# Changing a minibinder at its interface with a peptidase

The target is a peptidase.

Target sequence: MSKVYLALYKGRKQIKSPKDIIYRVTDWAIRKATRGEYSHCEIAIRLPDGQFDCYTSSHRDGGVRCKRMELPSDKWDLIELPKPNLTYGRAMKLWRETKGKKYDLSGVLAVKSVFRRLKFRQSPEKWFCSEWCAAVIGFGEPSKYSPADLAAVMKQDQF

Starting binder sequence: MSRLARRLRRFLRDNDPKIDRRENVASFENGELKPFDEDDEDYIGAYYLPEMDFWFLVVGGEPYLAENARSLKRLIRAAIRAAEAA

Structure prediction before any mutation:
């Protein structure tokens, strides 16, 4: 059975093009709004060669997608998830139901409700990264979890 | 008048038509747009995200959201008032 992880992004995008500036700003905004060190997270399935098949809703990639990644430790913290068979099954089910759906940036920024106007509606057609990961893990209200919330809860469970 | 309030008034005056056209705007340095620096407390920038159809505003080291150009300008004017009150 392949191990399944929650992968939490703590890196900073190198600015090589004008589009990278927007990604740096949005990653920074997520960290500030959620009061955490992580701007993104993935459900990551370890492969025999040490790479990972990673599933999430990604701002940079336009929404829910699968991507093969190396997850270097200077940019990612990994938390092994319990019950890998169940978690894998939930991930594949949610993936089939949601692949191609758009990213919900306003949703992730509203998790801690630090913005005065929260007119951005929750849409079943949009997902943010930690909402997607929380649904896989099995939380009852996935949209209430930031990447930092998942990190705190899942690290506490490992103790 | 505080330095931040003066800079925000200039920012709004100089960029008002660009905001209406949904163009990204930032503080200028020597005639060029200053790239985002999260450690620069003097950074002022506004970014329209067309996929999500709203604006980011970065001012005073904090992010803000606005639904449209009118709300963005209102937010900037509120930041000016806050800077003058401090």
């Amino acid at each position: 059975m392949s191990k399944v992880y929650l992968a939490l992004y703590k890196g900073r995008k190198q600015i090589k093009s004008p589009k990278d500036i927007i990604y740096r700003v949005t990653d920074w905004a997520i960290r500030k709004a959620t009061r955490g060190e992580y701007s993104h997270c993935e459900i990551a399935i370890r492969l025999p060669d040490g790479q990972f098949d990673c599933y999430t809703s990604s701002h940079r990639d336009g929404g829910v997608r699968c991507k093969r990644m190396e997850l270097p430790s200077d940019k990612w913290d990994l938390i092994e998830l319990p019950k890998p068979n169940l978690t894998y099954g939930r991930a594949m089910k949610l993936w089939r139901e949601t692949k191609g759906k758009k990213y919900d940036l306003s949703g992730v920024l509203a998790v801690k409700s630090v913005f005065r106007r929260l007119k951005f509606r929750q849409s079943p057609e949009k997902w943010f990264c930690s909402e997607w990961c929380a649904a896989v893990i099995g939380f009852g209200e996935p949209s209430k979890y930031s990447p930092a919330d998942l990190a705190a809860v899942m690290k506490q469970d490992q103790f | 008048m505080s330095r931040l309030a003066r800079r925000l008034r200039r920012f709004l005056r100089d960029n008002d038509p660009k905001i209406d056209r949904r163009e990204n705007v930032a503080s200028f340095e020597n005639g060029e747009l200053k790239p985002f620096d999260e450690d620069d407390e003097d950074y002022i920038g506004a970014y329209y995200l067309p996929e999500m159809d709203f604006w980011f505003l970065v001012v005073g080291g904090e992010p803000y959201l606005a639904e449209n150009a009118r709300s963005l300008k209102r937010l900037i004017r509120a930041a000016i008032r806050a800077a003058e009150a401090a």

All structures and binding outcomes described here were computed by a prediction model, and none was measured.

## Step 1: E38R and E51L

Binder loop residue E38 formed salt bridges with target R12 and R31 and lay against target W28, while E51 had no steady contact. Changing both was predicted to weaken binding. The variant could not be placed with confidence, so the starting design remained the current lead. An arginine facing two arginines suggests charge repulsion, although E51L may have contributed.

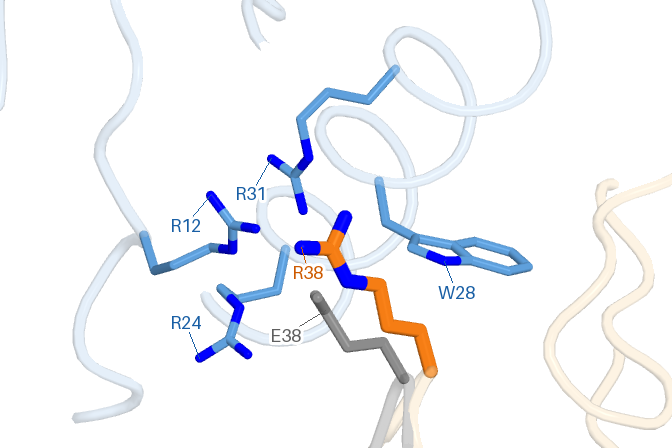
E38R overlaid on the earlier pose near target R12, R24, W28 and R31, with the old side chain gray, the new one orange and target residues blue. In every panel, a dashed line is a polar contact in that particular model; a bond that most other predictions lack is treated as absent in the text.

## Step 2: E62Q and E67G

E62, on the binder's third strand, paired with target K32, and loop residue E67 rested on target F120. The predicted effect was neutral, and neither change was kept. Q62 only grazed target W28 and K32, G67 made no steady contact, and binder F54 and L65 left F120. The salt bridge to K32 therefore seemed dispensable.

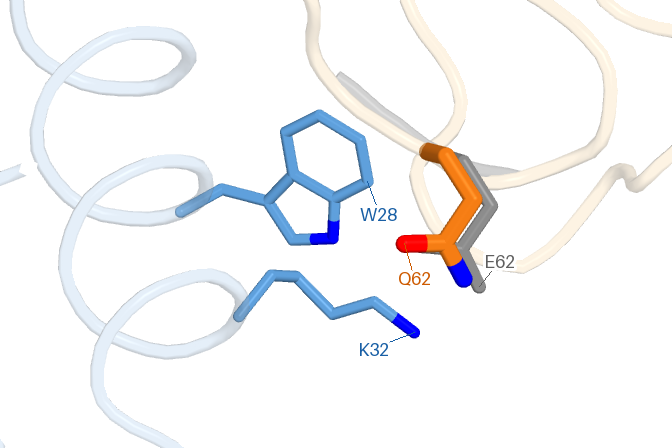
E62Q beside target W28 and K32.

## Step 3: E51Y and K73R

Neither E51 nor K73, in the binder's second helix, touched the target steadily. The variant scored level with the current lead and was set aside. Y51 brushed target R60, R73 found no partner, and binder E67 lost target F120. Both positions probably lay too far out to matter much.

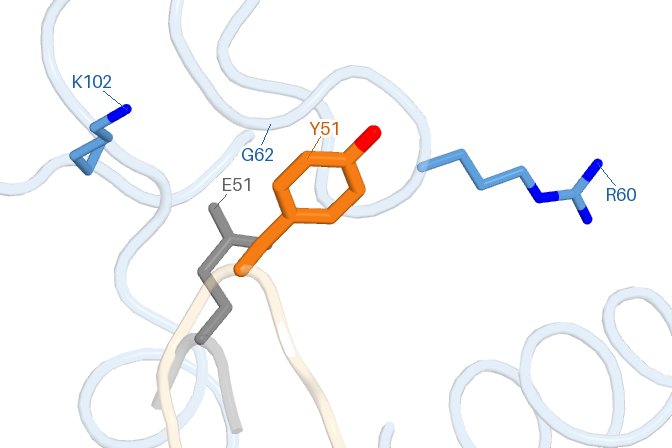
E51Y near target R60, G62 and K102.

## Step 4: L49Q and M52V

L49, on the binder's first strand, skimmed target I22, T26 and L105, while loop residue M52 packed against target H59, Y103 and L105. Predicted binding was essentially unchanged, so the current lead stood. Q49 settled on I22 and V52 retained Y103 and L105, but binder F54 and L65 lost target F120. Small gains and losses may have cancelled.

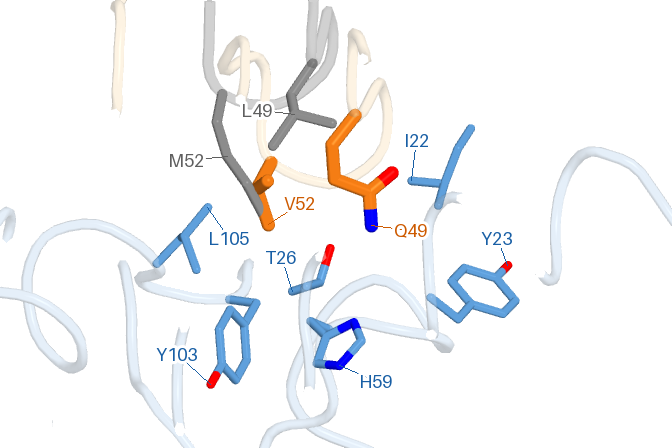
L49Q and M52V among target I22, T26, H59, Y103 and L105.

## Step 5: G61V and E62V

Binder G61 made a backbone hydrogen bond to target K32, and E62 supplied the salt bridge. The double change was predicted to impair binding, gave no reliable pose and was dropped. Since losing the charge had been tolerated in step 2, I suspect the glycine, whose loop geometry valine might not adopt. The two changes were not separated, however.

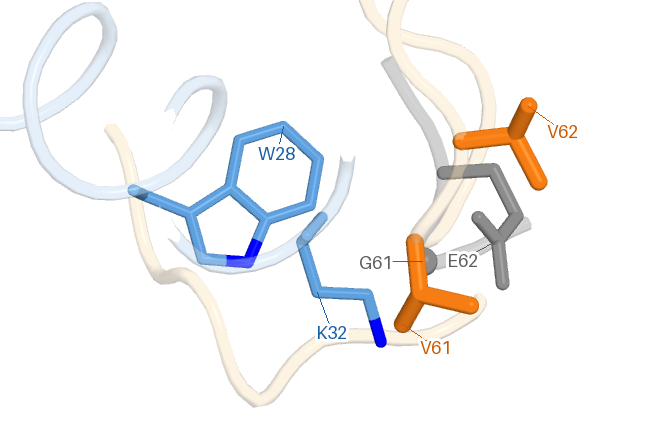
G61V and E62V beside target W28 and K32.

## Step 6: V58I and P63F

V58, on the binder's second strand, touched target W28. P63, on the third, lay against target W28, A29, K32 and F115. The predicted effect was strongly positive, and this variant became the current lead.

I58 reached target V25 as well as W28, and F63 covered W28, A29, K32 and A33. The larger side chains probably filled the space along this target helix more completely, since small alanines leave room for a ring. That apparently outweighed the contacts lost by binder F54 and E67 with target F120, and by L65 with target L109.

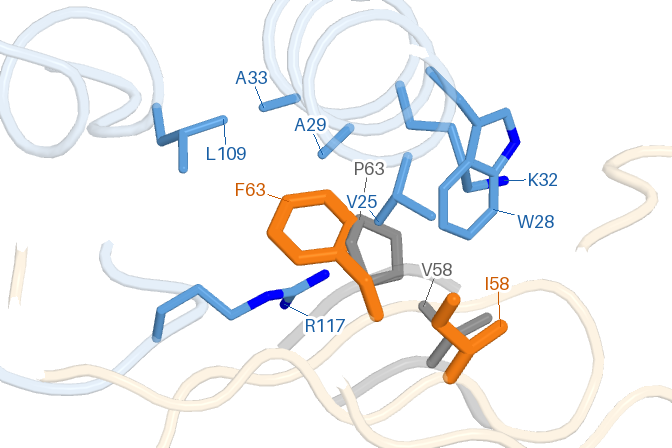
V58I and P63F against target V25, W28, A29, K32, A33 and L109.

## Step 7: F36Y and F63W

Binder loop residue F36 sat on target R24, V25 and W28, and F63 occupied its new site around target A29. The variant scored far below the current lead and was discarded. Without a trustworthy pose there were no contacts to read. Tryptophan may have been too bulky, or the tyrosine hydroxyl may have been costly to bury.

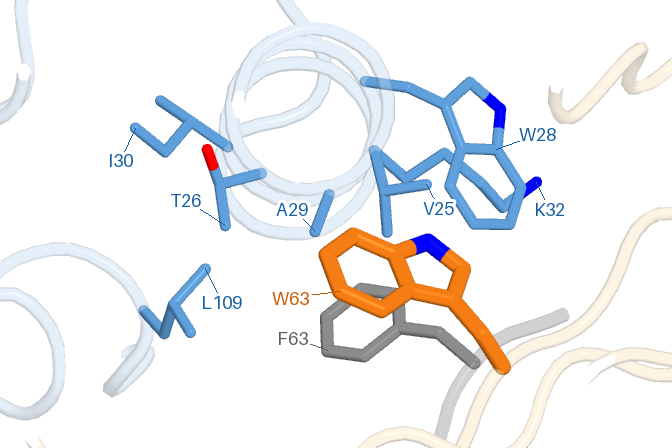
F63W overlaid on the earlier pose near target W28, A29, K32 and L109.

## Step 8: Y47F and L65F

Y47, on the binder's first strand, packed against target I21 and V25, while L65, on the third, lightly touched target L109 and L118. These changes were predicted to weaken binding and were not kept. F47 preserved both contacts and F65 reached target F120, but binder F56 lost L109. The extra bulk at 65 may have disturbed neighbouring packing.

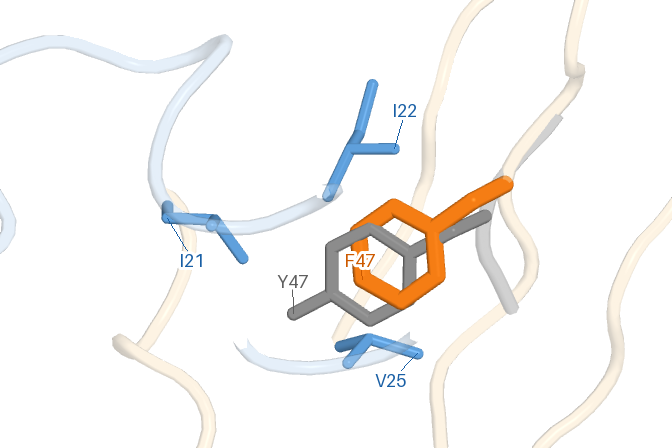
Y47F beside target I21, I22 and V25.

## Step 9: N24D and F56E

Binder loop residue N24 just reached target I22. F56, on the second strand, nestled among target V25, T26, A29, L105 and L109. The predicted effect was strongly negative, and the current lead stayed.

D24 behaved like the asparagine, but E56 kept only glancing contacts. Putting a carboxylate into a largely hydrophobic patch was the likely problem. New contacts from binder E62 and F63 to target K112, and from Y64 to target F115, did not compensate.

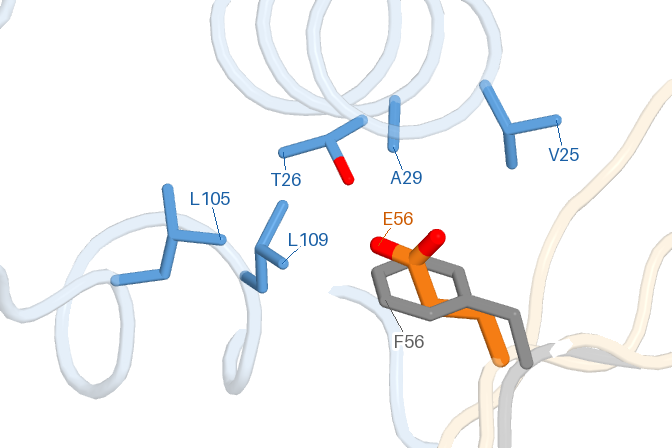
F56E among target V25, T26, A29, L105 and L109.

## Step 10: A66L and E67P

A66, on the binder's third strand, had no steady contact, while E67 now formed a salt bridge with target K119. The pair scored below the current lead and was rejected. Neither new residue engaged the target, and the binder shifted its pose. Proline may have strained the backbone just beyond the strand, besides removing the charge.

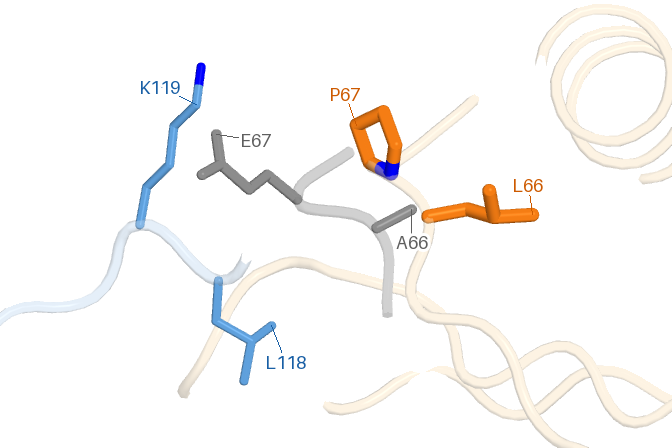
A66L and E67P near target L118 and K119.

## Step 11: Y48F and A66G

Neither Y48, on the binder's first strand, nor A66 made steady contact with the target. Replacing them was predicted to impair binding, so both were retained. The new residues also stayed clear, and binder F63 gained target F115, so the contacts did not explain the result. Glycine may have loosened the strand.

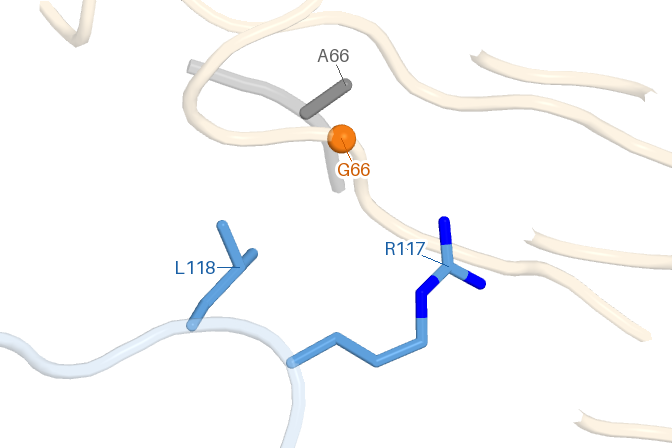
A66G near target R117 and L118.

## Step 12: Y47V and L65V

Binder Y47 still lay on target I21 and V25, and L65 at the margin of target L109 and L118. Two valines were predicted to improve binding, and both were carried forward.

V47 packed on target I22 and V65 made no steady contact, while binder M52 gained target Y103 and F54 gained target L105. Valine suits strands, and the smaller side chains may have let the sheet seat better. Neither change could be credited alone.

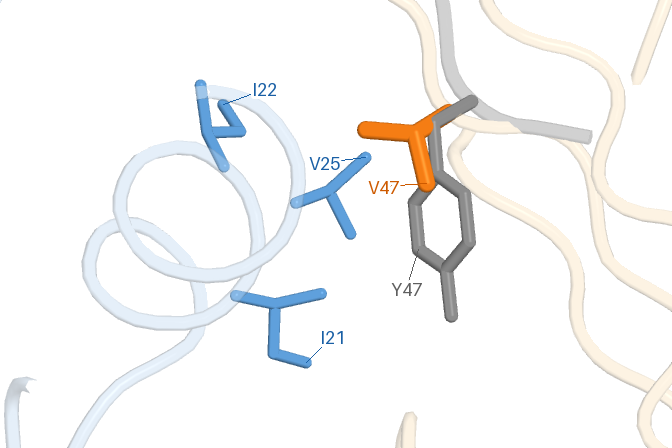
Y47V beside target I21, I22 and V25.

## Step 13: M52F

Binder M52 lay against target Y103 and L105. This single change was predicted to strengthen binding and joined the current lead. F52 kept the same partners, so the gain probably reflected a better fit. A rigid ring offers a broad surface to tyrosine and leucine, and gives up less freedom on binding than methionine does.

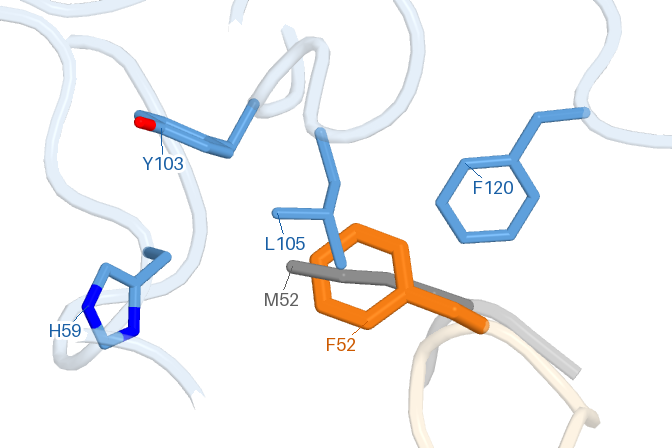
M52F near target H59, Y103, L105 and F120.

## Step 14: Y48V and F54M

Binder Y48 now grazed target I22, and F54, on the second strand, touched target L105 and F120. The variant scored about even with the current lead and was not adopted. V48 still grazed I22, while M54 held L105 but lost F120. Another sizeable hydrophobic residue seemed adequate at 54.

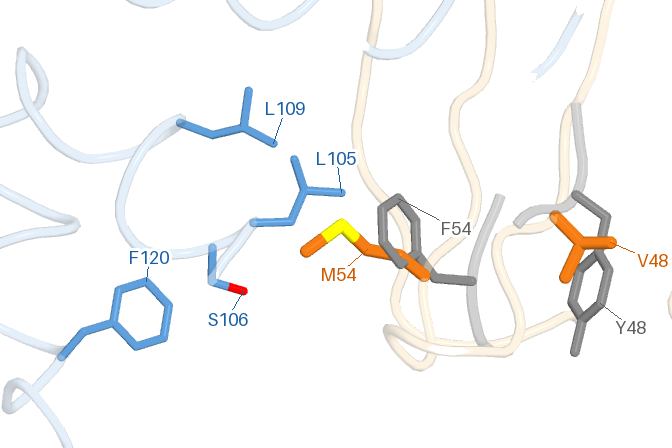
Y48V and F54M, with target L105, S106, L109 and F120.

## Step 15: F63A

By now binder F63 touched target W28, A29, K32, A33, L109 and F115. Cutting it back to alanine was predicted to weaken binding sharply, so the phenylalanine stayed. A63 reached only W28, and a new contact between binder V65 and F115 did not make up the loss. This isolated change marked F63 as an anchor, probably because its ring filled the hollow.

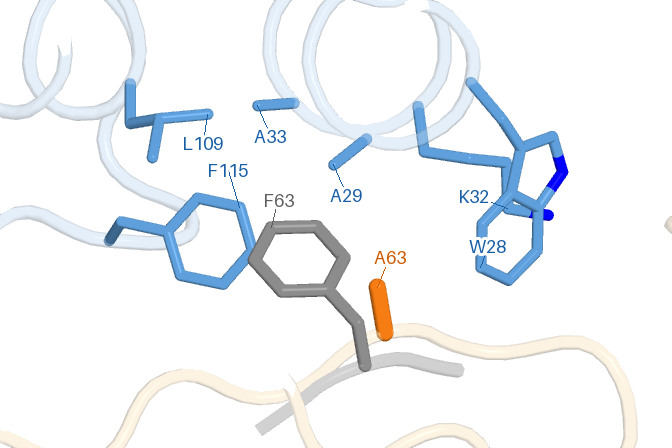
F63A among target W28, A29, K32, A33, L109 and F115.

## Step 16: Y48P and E67S

Binder Y48 sat at the edge of target I22, and E67 paired with target K119. The predicted effect was negative, and neither change survived. P48 still brushed I22, but S67 had no steady partner. Binder V47 lost target V25, which it had reached in the current lead, while L33 and P35 picked up target I21 and I15. Proline may have distorted the strand, and the lost salt bridge may have added to the cost.

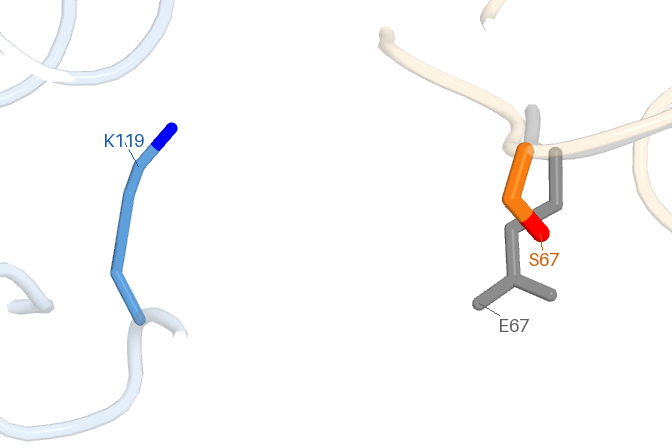
E67S near target K119.

## Step 17: F63W and E67W

Binder F63 filled the hollow between target W28 and F115, and E67 held target K119. The two tryptophans scored far below the current lead and were dropped. W63 kept target W28, A29 and L109 but lost K32, A33 and F115, while W67 lay on target F120. Binder L49 gained target I22, and V47 lost target V25. Together with step 7, this suggested that tryptophan was too large for 63, though it was never tried alone.

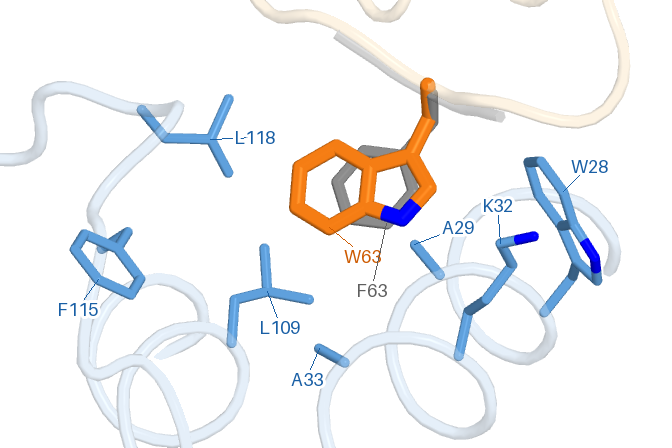
F63W among target W28, A29, K32, A33, L109 and F115.

## Step 18: E67H

This change removed the salt bridge between binder E67 and target K119. Predicted binding held about steady, and the current lead was kept. H67 hydrogen-bonded to the K119 backbone and rested on target F120, while binder V47 lost target V25. The new contacts may have stood in for the charge pair.

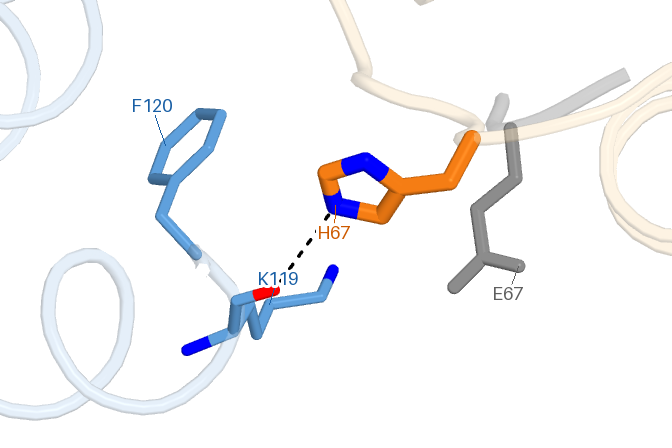
E67H beside target K119 and F120.

## The final design

The best design came from step 13 and carried Y47V, M52F, V58I, P63F and L65V. It scored far above the starting binder, with a confidently predicted interface.

Final binder sequence: MSRLARRLRRFLRDNDPKIDRRENVASFENGELKPFDEDDEDYIGAVYLPEFDFWFLIVGGEFYVAENARSLKRLIRAAIRAAEAA

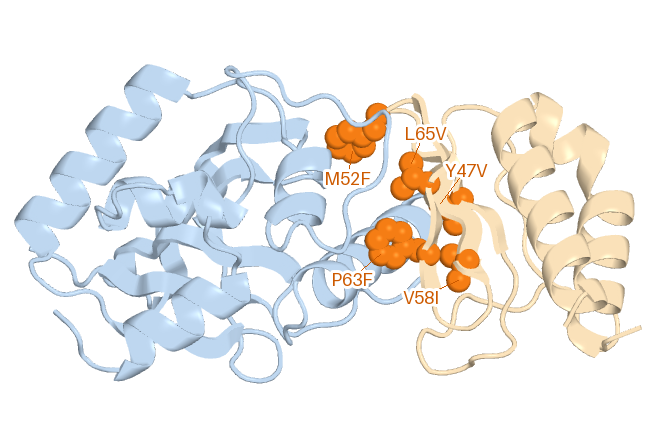
The final complex, with the target pale blue, the binder pale orange and side chains that differ from the start as orange spheres.

## What this target wants from a binder

The predictions favor a well-fitted hydrophobic face against target V25, W28, A29, L105 and L109. Binder position 63 had the clearest preference, for phenylalanine: alanine was too small, and both tryptophan variants fared very poorly. F56 shared this core, with F36 and I58 covering target V25 and W28. Phenylalanine at 52 suited target Y103 and L105, while 54 accepted phenylalanine or methionine. At 47 and 65, a pair of valines was favored over larger residues.

Around that core, the predictions favor keeping an acidic residue at binder 38, facing target R12, R24 and R31, and glycine at 61, bonded to target K32, though both were tested only in pairs. The salt bridges from binder E62 and E67 appeared replaceable. The changes to avoid, each inferred from paired changes, were a charge at 56, a positive residue at 38, proline at 48 or 67, and replacement of A66 with glycine or leucine.